The target is a translation elongation factor-like protein from Anaerolineaceae, or possibly one domain of it. The site of interest combines several β-strands with their neighboring loops, and the binder is a 126-residue nanobody.

Target sequence: MEGKKVGEVVHYYDRISVAVIDVRGALKIGDTVHFLGHGSDFQQSISSMQIENEPILQANLGDMIALKTIKPVKRGTTLYVITD

Starting nanobody: QVQLQESGGGLVQAGGSLRLSCAASGSIGRENIMGWYRQAPGKEREFVAGILRNGKTLYADSVKGRFTISRDNAKNTVYLQMNSLKPEDTAVYYCAVHEISFSPGPGGYYYDYQYWGQGTQVTVSS

Predicted structure:
């Protein structure tokens, strides 16, 4: 799977399916991300993201974001943005 | 319950312009993202443009410089001004609203209600 690393899961709220991501690269609405590692290997589109309960359209290095995932993920799971 | 109604689609010659509108009926929370997606025949739906309540915008690379998204918060209406249209812009255009709220911690909650319009056809002839 080709892609650029954009972050790492640092916490997961299982009951509400929300991952907290330490962002390490550019990430925006419309991107497809690959969650990989710690038992995860799946892709999903980004249609919403939040910082501190505020919606955002893009995130950059140093942001701590929340986003809902289609499958559970564990701490340490890596996110990659998939490019064509 | 939020319902979205798009309007403004139609047939236009290449190089022409169209303005889409999408009115949201019902009550939506202040924490929302309004936007436009499109789906051409045989292709997956793709993001076109998004706008926050505070006016910040994001555009797909394929439409930057040609399309302008705007919103009227008092009317809960989002607009897409499409200029310099190309045949490859031909698609059904969908209005979308994400109503979002997140409270982490013990007893936390998250909701992200995604509402879609019925779609409006835009056809750009060569």
């Amino acid at each position: 799977m080709e892609g650029k690393k954009v972050g790492e899961v640092v916490h997961y709220y299982d009951r509400i399916s929300v991952a907290v991501i330490d962002v390490r690269g550019a990430l925006k609405i419309g991107d497809t991300v690959h969650f990989l590692g710690h038992g995860s290997d799946f892709q999903q589109s980004i249609s919403s993201m939040q910082i501190e309960n505020e919606p955002i359209l893009q995130a950059n290095l140093g942001d701590m974001i929340a986003l809902k995932t289609i499958k559970p993920v564990k701490r340490g799971t890596t996110l990659y943005v998939i490019t064509d | 319950q939020v319902q979205l109604q798009e309007s403004g689609g139609g047939l236009v010659q290449a190089g022409g312009s169209l303005r889409l509108s999408c009115a949201a009926s019902g009550s939506i929370g202040r924490e929302n993202i309004m936007g436009w997606y499109r789906q051409a025949p045989g292709k997956e739906r793709e993001f076109v443009a998004g706008i926050l309540r505070n006016g910040k915008t994001l555009y797909a690379d394929s439409v930057k410089g040609r399309f302008t998204i705007s919103r009227d918060n008092a009317k809960n209406t989002v607009y897409l001004q499409m200029n310099s249209l190309k045949p490859e812009d031909t698609a059904v255009y969908y209005c979308a609203v994400h109503e979002i709220s997140f409270s982490p911690g013990p007893g936390g909650y998250y909701y992200d209600y995604q509402y879609w319009g019925q779609g409006t056809q835009v056809t750009v002839s060569s």

Numbering runs sequentially along each chain, not by an antibody scheme. All structures and binding effects described here are computed predictions, not laboratory measurements.

At the outset, the nanobody's CDR1 and CDR2 lie against target P55 and L57, framework F47 meets target I29 and G30, and CDR3 stretches from target S47 to Y13. Each mutant carries replacements in the nanobody and is compared with the parent sequence, the best design so far.

## Mutant 1: G50R

Relative to the parent sequence, G50R makes the nanobody a poorer predicted binder. In CDR2, G50 only grazes target L57. The mutant has no reliable pose, but a long, charged arginine plausibly fits badly beside that leucine.

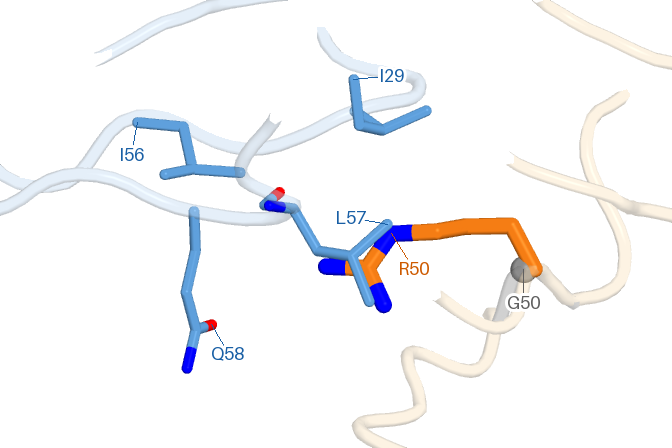
G50R laid onto the parent's pose near target I29, I56, L57 and Q58, with the old side chain gray, the new one orange and the target blue. The close-ups each come from a single predicted structure, whose polar contacts are dashed; the text counts only contacts that most of the models share.

## Mutant 2: G105Y

Taken on its own, G105Y is predicted to be roughly binding-neutral. This CDR3 glycine brushes target Y13. A tyrosine could in principle stack there, but the mutant's pose is too uncertain to show it.

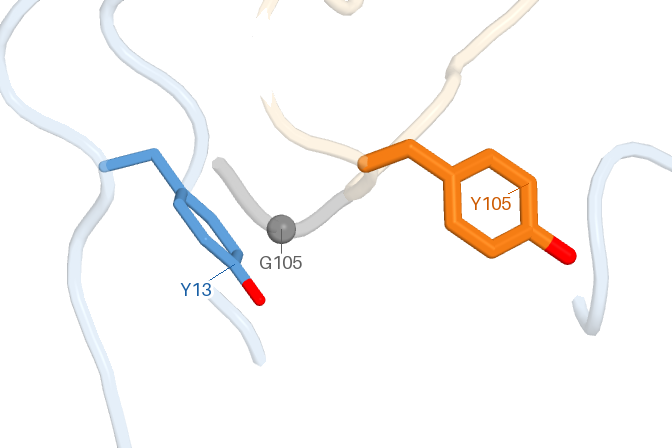
G105Y beside target Y13.

## Mutant 3: I100P

With I100P in place, the nanobody is expected to underperform the parent sequence. I100, in CDR3, rests against target S48 and Q50. No dependable pose emerges; proline may sacrifice that packing while constraining the loop's backbone.

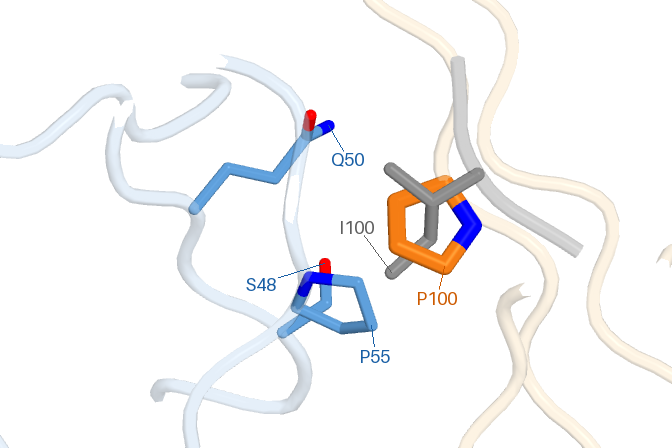
I100P with target S48, Q50 and P55.

## Mutant 4: E31R

Compared with the parent sequence, E31R gives a better predicted binder. The CDR1 glutamate simply lies against target P55. Arginine keeps that contact, forms a salt bridge with target E54, and both packs against target N53 and hydrogen-bonds to its backbone. Nanobody S101 also gains a hydrogen bond to N53. Turning like charges into opposite ones probably explains the gain, and this mutant becomes the parent.

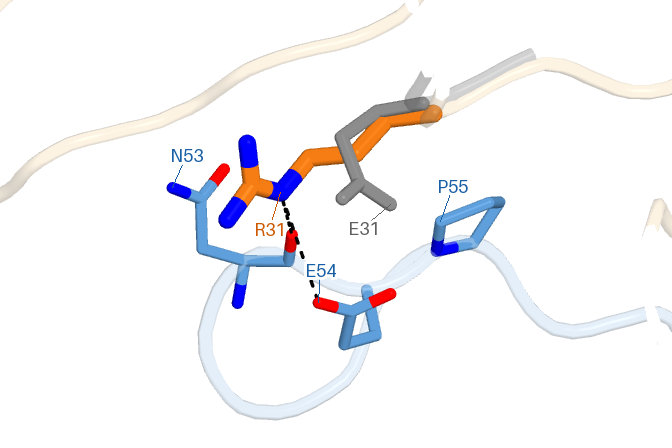
E31R with target N53, E54 and P55.

## Mutant 5: R31N+N32H+L52T+L58N

Taken together, R31N+N32H+L52T+L58N is predicted to disfavor binding strongly. The set removes the salt bridge to target E54, alters N32 at the edge of target P55, and makes both CDR2 leucines polar. In the parent, L52 covers target P55 and L57, while L58 covers target K28, I29 and L57. Losing this hydrophobic cover is a likely cost, though the pose is unresolved and no replacement can be singled out.

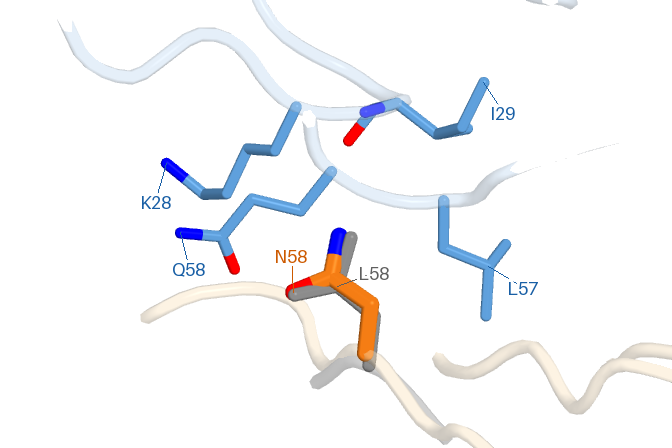
L58N with target K28, I29, L57 and Q58.

## Mutant 6: R31F+Y109K+D112E+Q114E

Carrying R31F+Y109K+D112E+Q114E, the nanobody is expected to fall short of the parent sequence. Phenylalanine cannot reproduce the arginine's charge pairing. In CDR3, D112 hydrogen-bonds to target S48 in the parent, while Y109 and Q114 make only glancing contacts. Without a trustworthy pose, the lost salt bridge is just one candidate explanation.

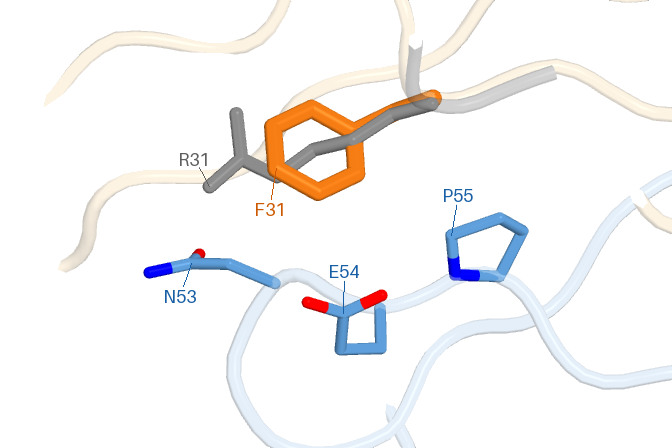
R31F with target N53, E54 and P55.

## Mutant 7: R31N+I100L+S101L+Y109K

Relative to the parent sequence, R31N+I100L+S101L+Y109K yields an about equivalent predicted binder. N31 still hydrogen-bonds to the backbone of target N53 but loses the salt bridge. L101 gives up the serine's hydrogen bond, and K109 makes no lasting contact. Meanwhile, L100 adds target Q50 to the isoleucine's contacts with S48 and P55, and nanobody I33 reaches target S48. The extra packing may offset the polar losses. The parent stays unchanged.

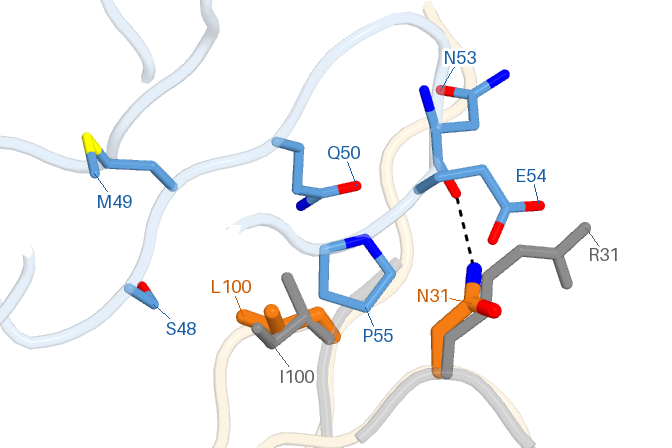
I100L and R31N with target S48, Q50, N53, E54 and P55.

## Mutant 8: R30E

By itself, R30E appears binding-neutral in the prediction. R30, in CDR1, only skims target E54, and the glutamate has no stable contact. Charge seems to matter little this far toward the rim.

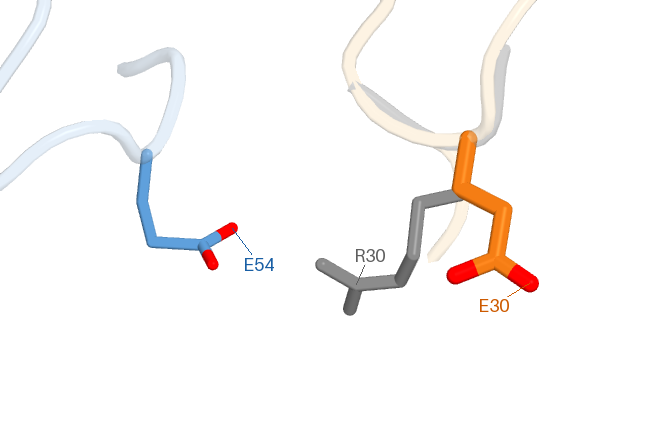
R30E near target E54.

## Mutant 9: P106Q

With P106Q in place, the nanobody is predicted to outbind the parent sequence. Neither residue at this CDR3 position holds a steady contact, although nanobody I33 gains packing against target S48. The contacts do not really explain the result; removing proline may let the loop settle differently. P106Q is carried forward.

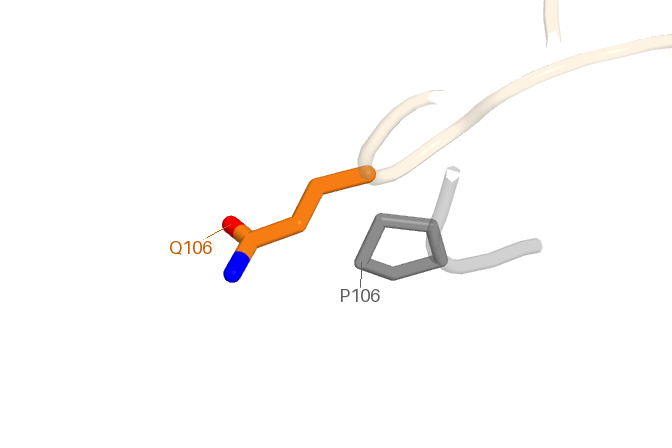
P106Q, with no target residue close enough to draw.

## Mutant 10: N32Y+G50M+T57I+F102Q

Against the parent sequence, N32Y+G50M+T57I+F102Q produces a far poorer predicted binder. The first three replacements add bulk where the nanobody lightly touches target P55 or L57. F102Q removes a CDR3 ring that nestles among target Y13, I16, V18, Q50 and A66. Crowding or lost packing could be responsible, but no credible pose is available to distinguish them.

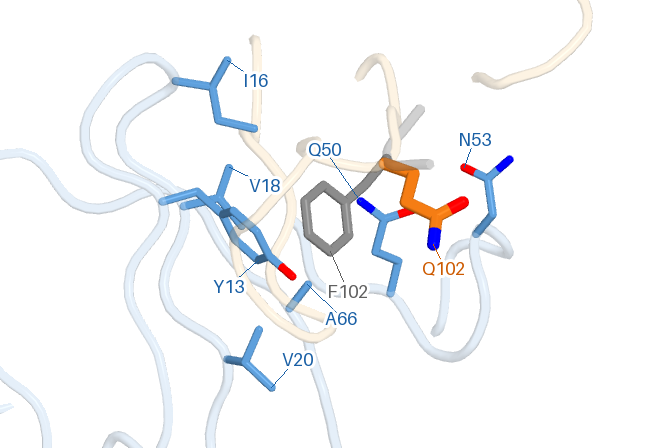
F102Q laid onto the parent's pose among target Y13, I16, V18, Q50 and A66.

## Mutant 11: P104W

Taken alone, P104W is predicted to disfavor binding. The CDR3 proline sits against target Y13, and tryptophan extends this contact to target M64, I65 and A66. Broader contact thus brings no benefit, perhaps because the proline helps shape the loop.

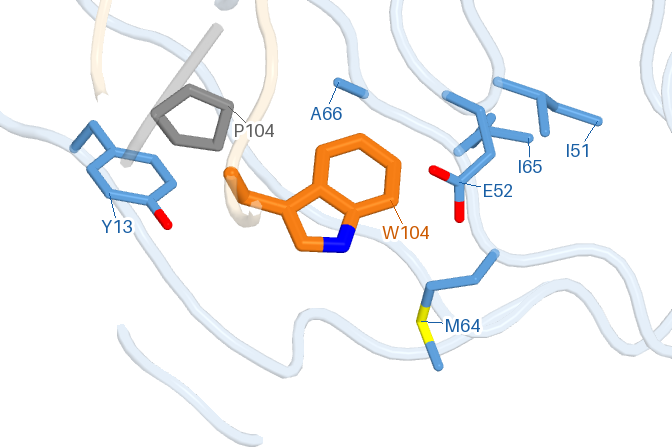
P104W with target Y13, M64, I65 and A66.

## Mutant 12: R31N

With only R31N introduced, the nanobody is expected to trail the parent sequence. Asparagine retains the hydrogen bond to target N53's backbone and the contact with P55, but loses the E54 salt bridge and the packing on N53. This supports a role for arginine's charge and reach, and suggests that other replacements compensated in mutant 7.

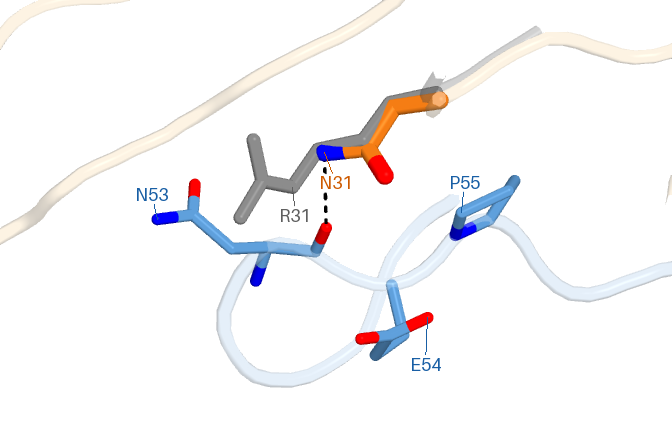
R31N with target N53, E54 and P55.

## Mutant 13: Y110W

Relative to the parent sequence, Y110W makes a weaker predicted binder. The CDR3 tyrosine lies on target I16 and V18. Tryptophan also reaches target Q50, A66, L67 and K68, but nanobody I33 loses target S48. The larger ring may nudge the rest of the interface out of position.

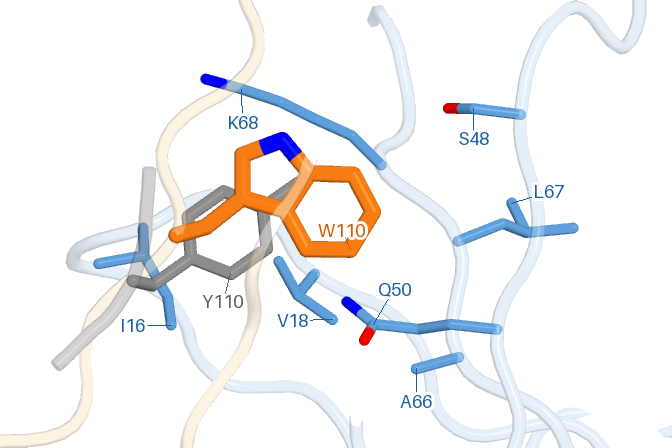
Y110W with target I16, V18, Q50, A66, L67 and K68.

## Mutant 14: F102Q+Y110F+D112F+Q114E

As a set, F102Q+Y110F+D112F+Q114E is predicted to favor binding strongly. The pose shifts. D112 had only a marginal hold on target S48 and K68, whereas F112 settles among target V18, S48, M49, Q50, A66, L67 and K68. Q102 withdraws from the overlapping patch that F102 occupied, and E114 makes no steady contact. F110 moves from target I16 and V18 to N53, forming a hydrogen bond through its own backbone, while nanobody G105 makes a backbone hydrogen bond to target R15.

A reasonable reading is that F112 takes over as the aromatic anchor, which would explain why F102Q is tolerated here. No replacement is isolated, however, and all four enter the parent sequence.

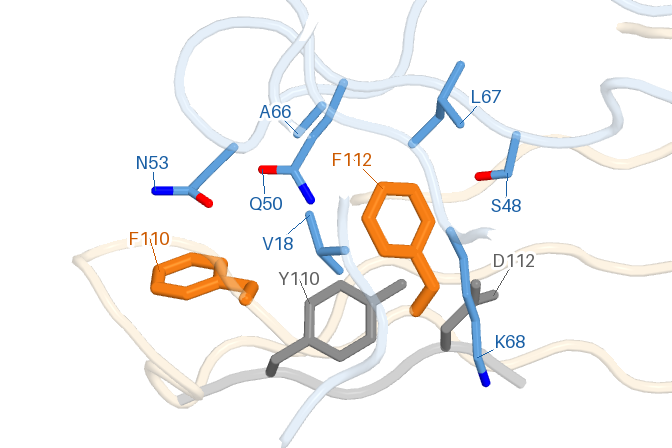
D112F and Y110F with target V18, S48, Q50, N53, A66, L67 and K68.

## Mutant 15: I100T

With I100T in place, the nanobody is predicted to bind less well than the parent sequence. I100 now packs against target Q50, N53, E54 and P55. Threonine keeps only the Q50 packing, though it hydrogen-bonds to the N53 backbone. Nanobody G105 and Q106 also lose hydrogen bonds to target R15. Contacts gained by nanobody R31 and F110 apparently do not compensate, suggesting that position 100 needs a larger nonpolar side chain.

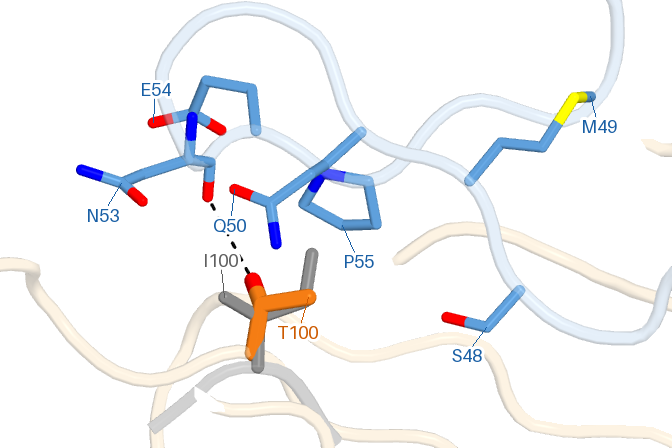
I100T with target Q50, N53, E54 and P55.

## Mutant 16: L58A+Q106D+Y111D+F112D

Compared with the parent sequence, L58A+Q106D+Y111D+F112D gives a poorer predicted binder. A58 keeps target L57 but loses K28 and I29. D106 loses the glutamine's contact with target I16 and its hydrogen bond to the R15 backbone. D111 gains a salt bridge with target K68, and D112 trades the ring's extensive packing for hydrogen bonds to target S48 and K68. The new polar contacts seem not to repay the lost packing, though individual effects cannot be separated.

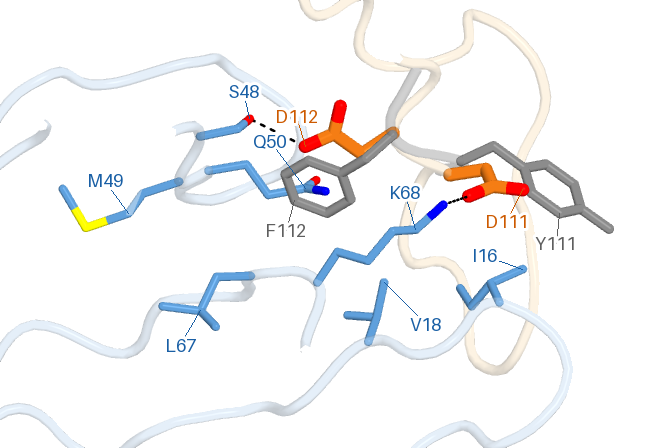
F112D and Y111D with target I16, V18, S48, Q50 and K68.

## Mutant 17: I33V

On its own, I33V is predicted to leave binding about unchanged. Valine preserves the CDR1 isoleucine's contacts with target P55 and L57, so the extra carbon seems dispensable. Nanobody G105 loses its hydrogen bond to target R15 without evident cost. The parent is retained.

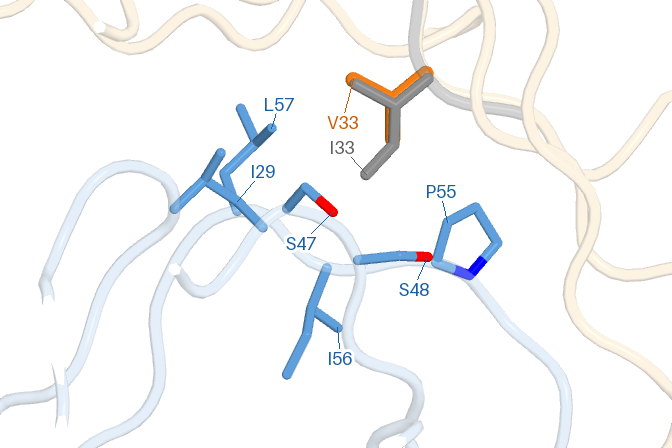
I33V with target P55 and L57.

## What the predictions favor

The best design is mutant 14, carrying E31R+F102Q+P106Q+Y110F+D112F+Q114E. It has a confidently modelled interface and is predicted to bind far better than the starting nanobody.

Final nanobody: QVQLQESGGGLVQAGGSLRLSCAASGSIGRRNIMGWYRQAPGKEREFVAGILRNGKTLYADSVKGRFTISRDNAKNTVYLQMNSLKPEDTAVYYCAVHEISQSPGQGGYFYFYEYWGQGTQVTVSS

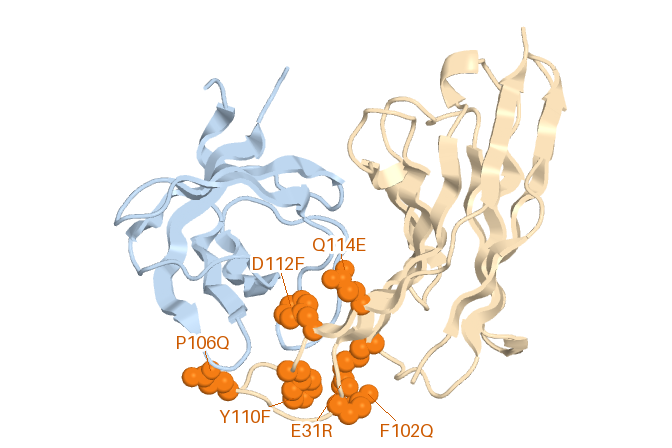
The final complex, with the target pale blue, the nanobody pale orange and side chains that differ from the start as orange spheres.

The predictions favor an aromatic side chain on the target surface around V18, Q50 and A66, supplied here by nanobody F112, although that evidence comes from combined replacements. They favor arginine at nanobody position 31, opposite target E54, and a sizable aliphatic residue at 100, beside target Q50 and P55.

The target's I29, P55 and L57 appear to suit hydrophobic cover from nanobody F47, L52, L58 and either isoleucine or valine at 33. Nanobody Q106 and the CDR3 backbone supply hydrogen bonds to target R15 and N53, while nanobody Y109 rests on target Y13, V20 and A66.

The predictions argue against arginine at nanobody position 50, proline or threonine at 100, and sets of replacements that strip the CDR2 leucines. Tryptophan at 104 or 110 also fared worse in the earlier pose despite touching more of the target, so additional contact alone is a poor guide.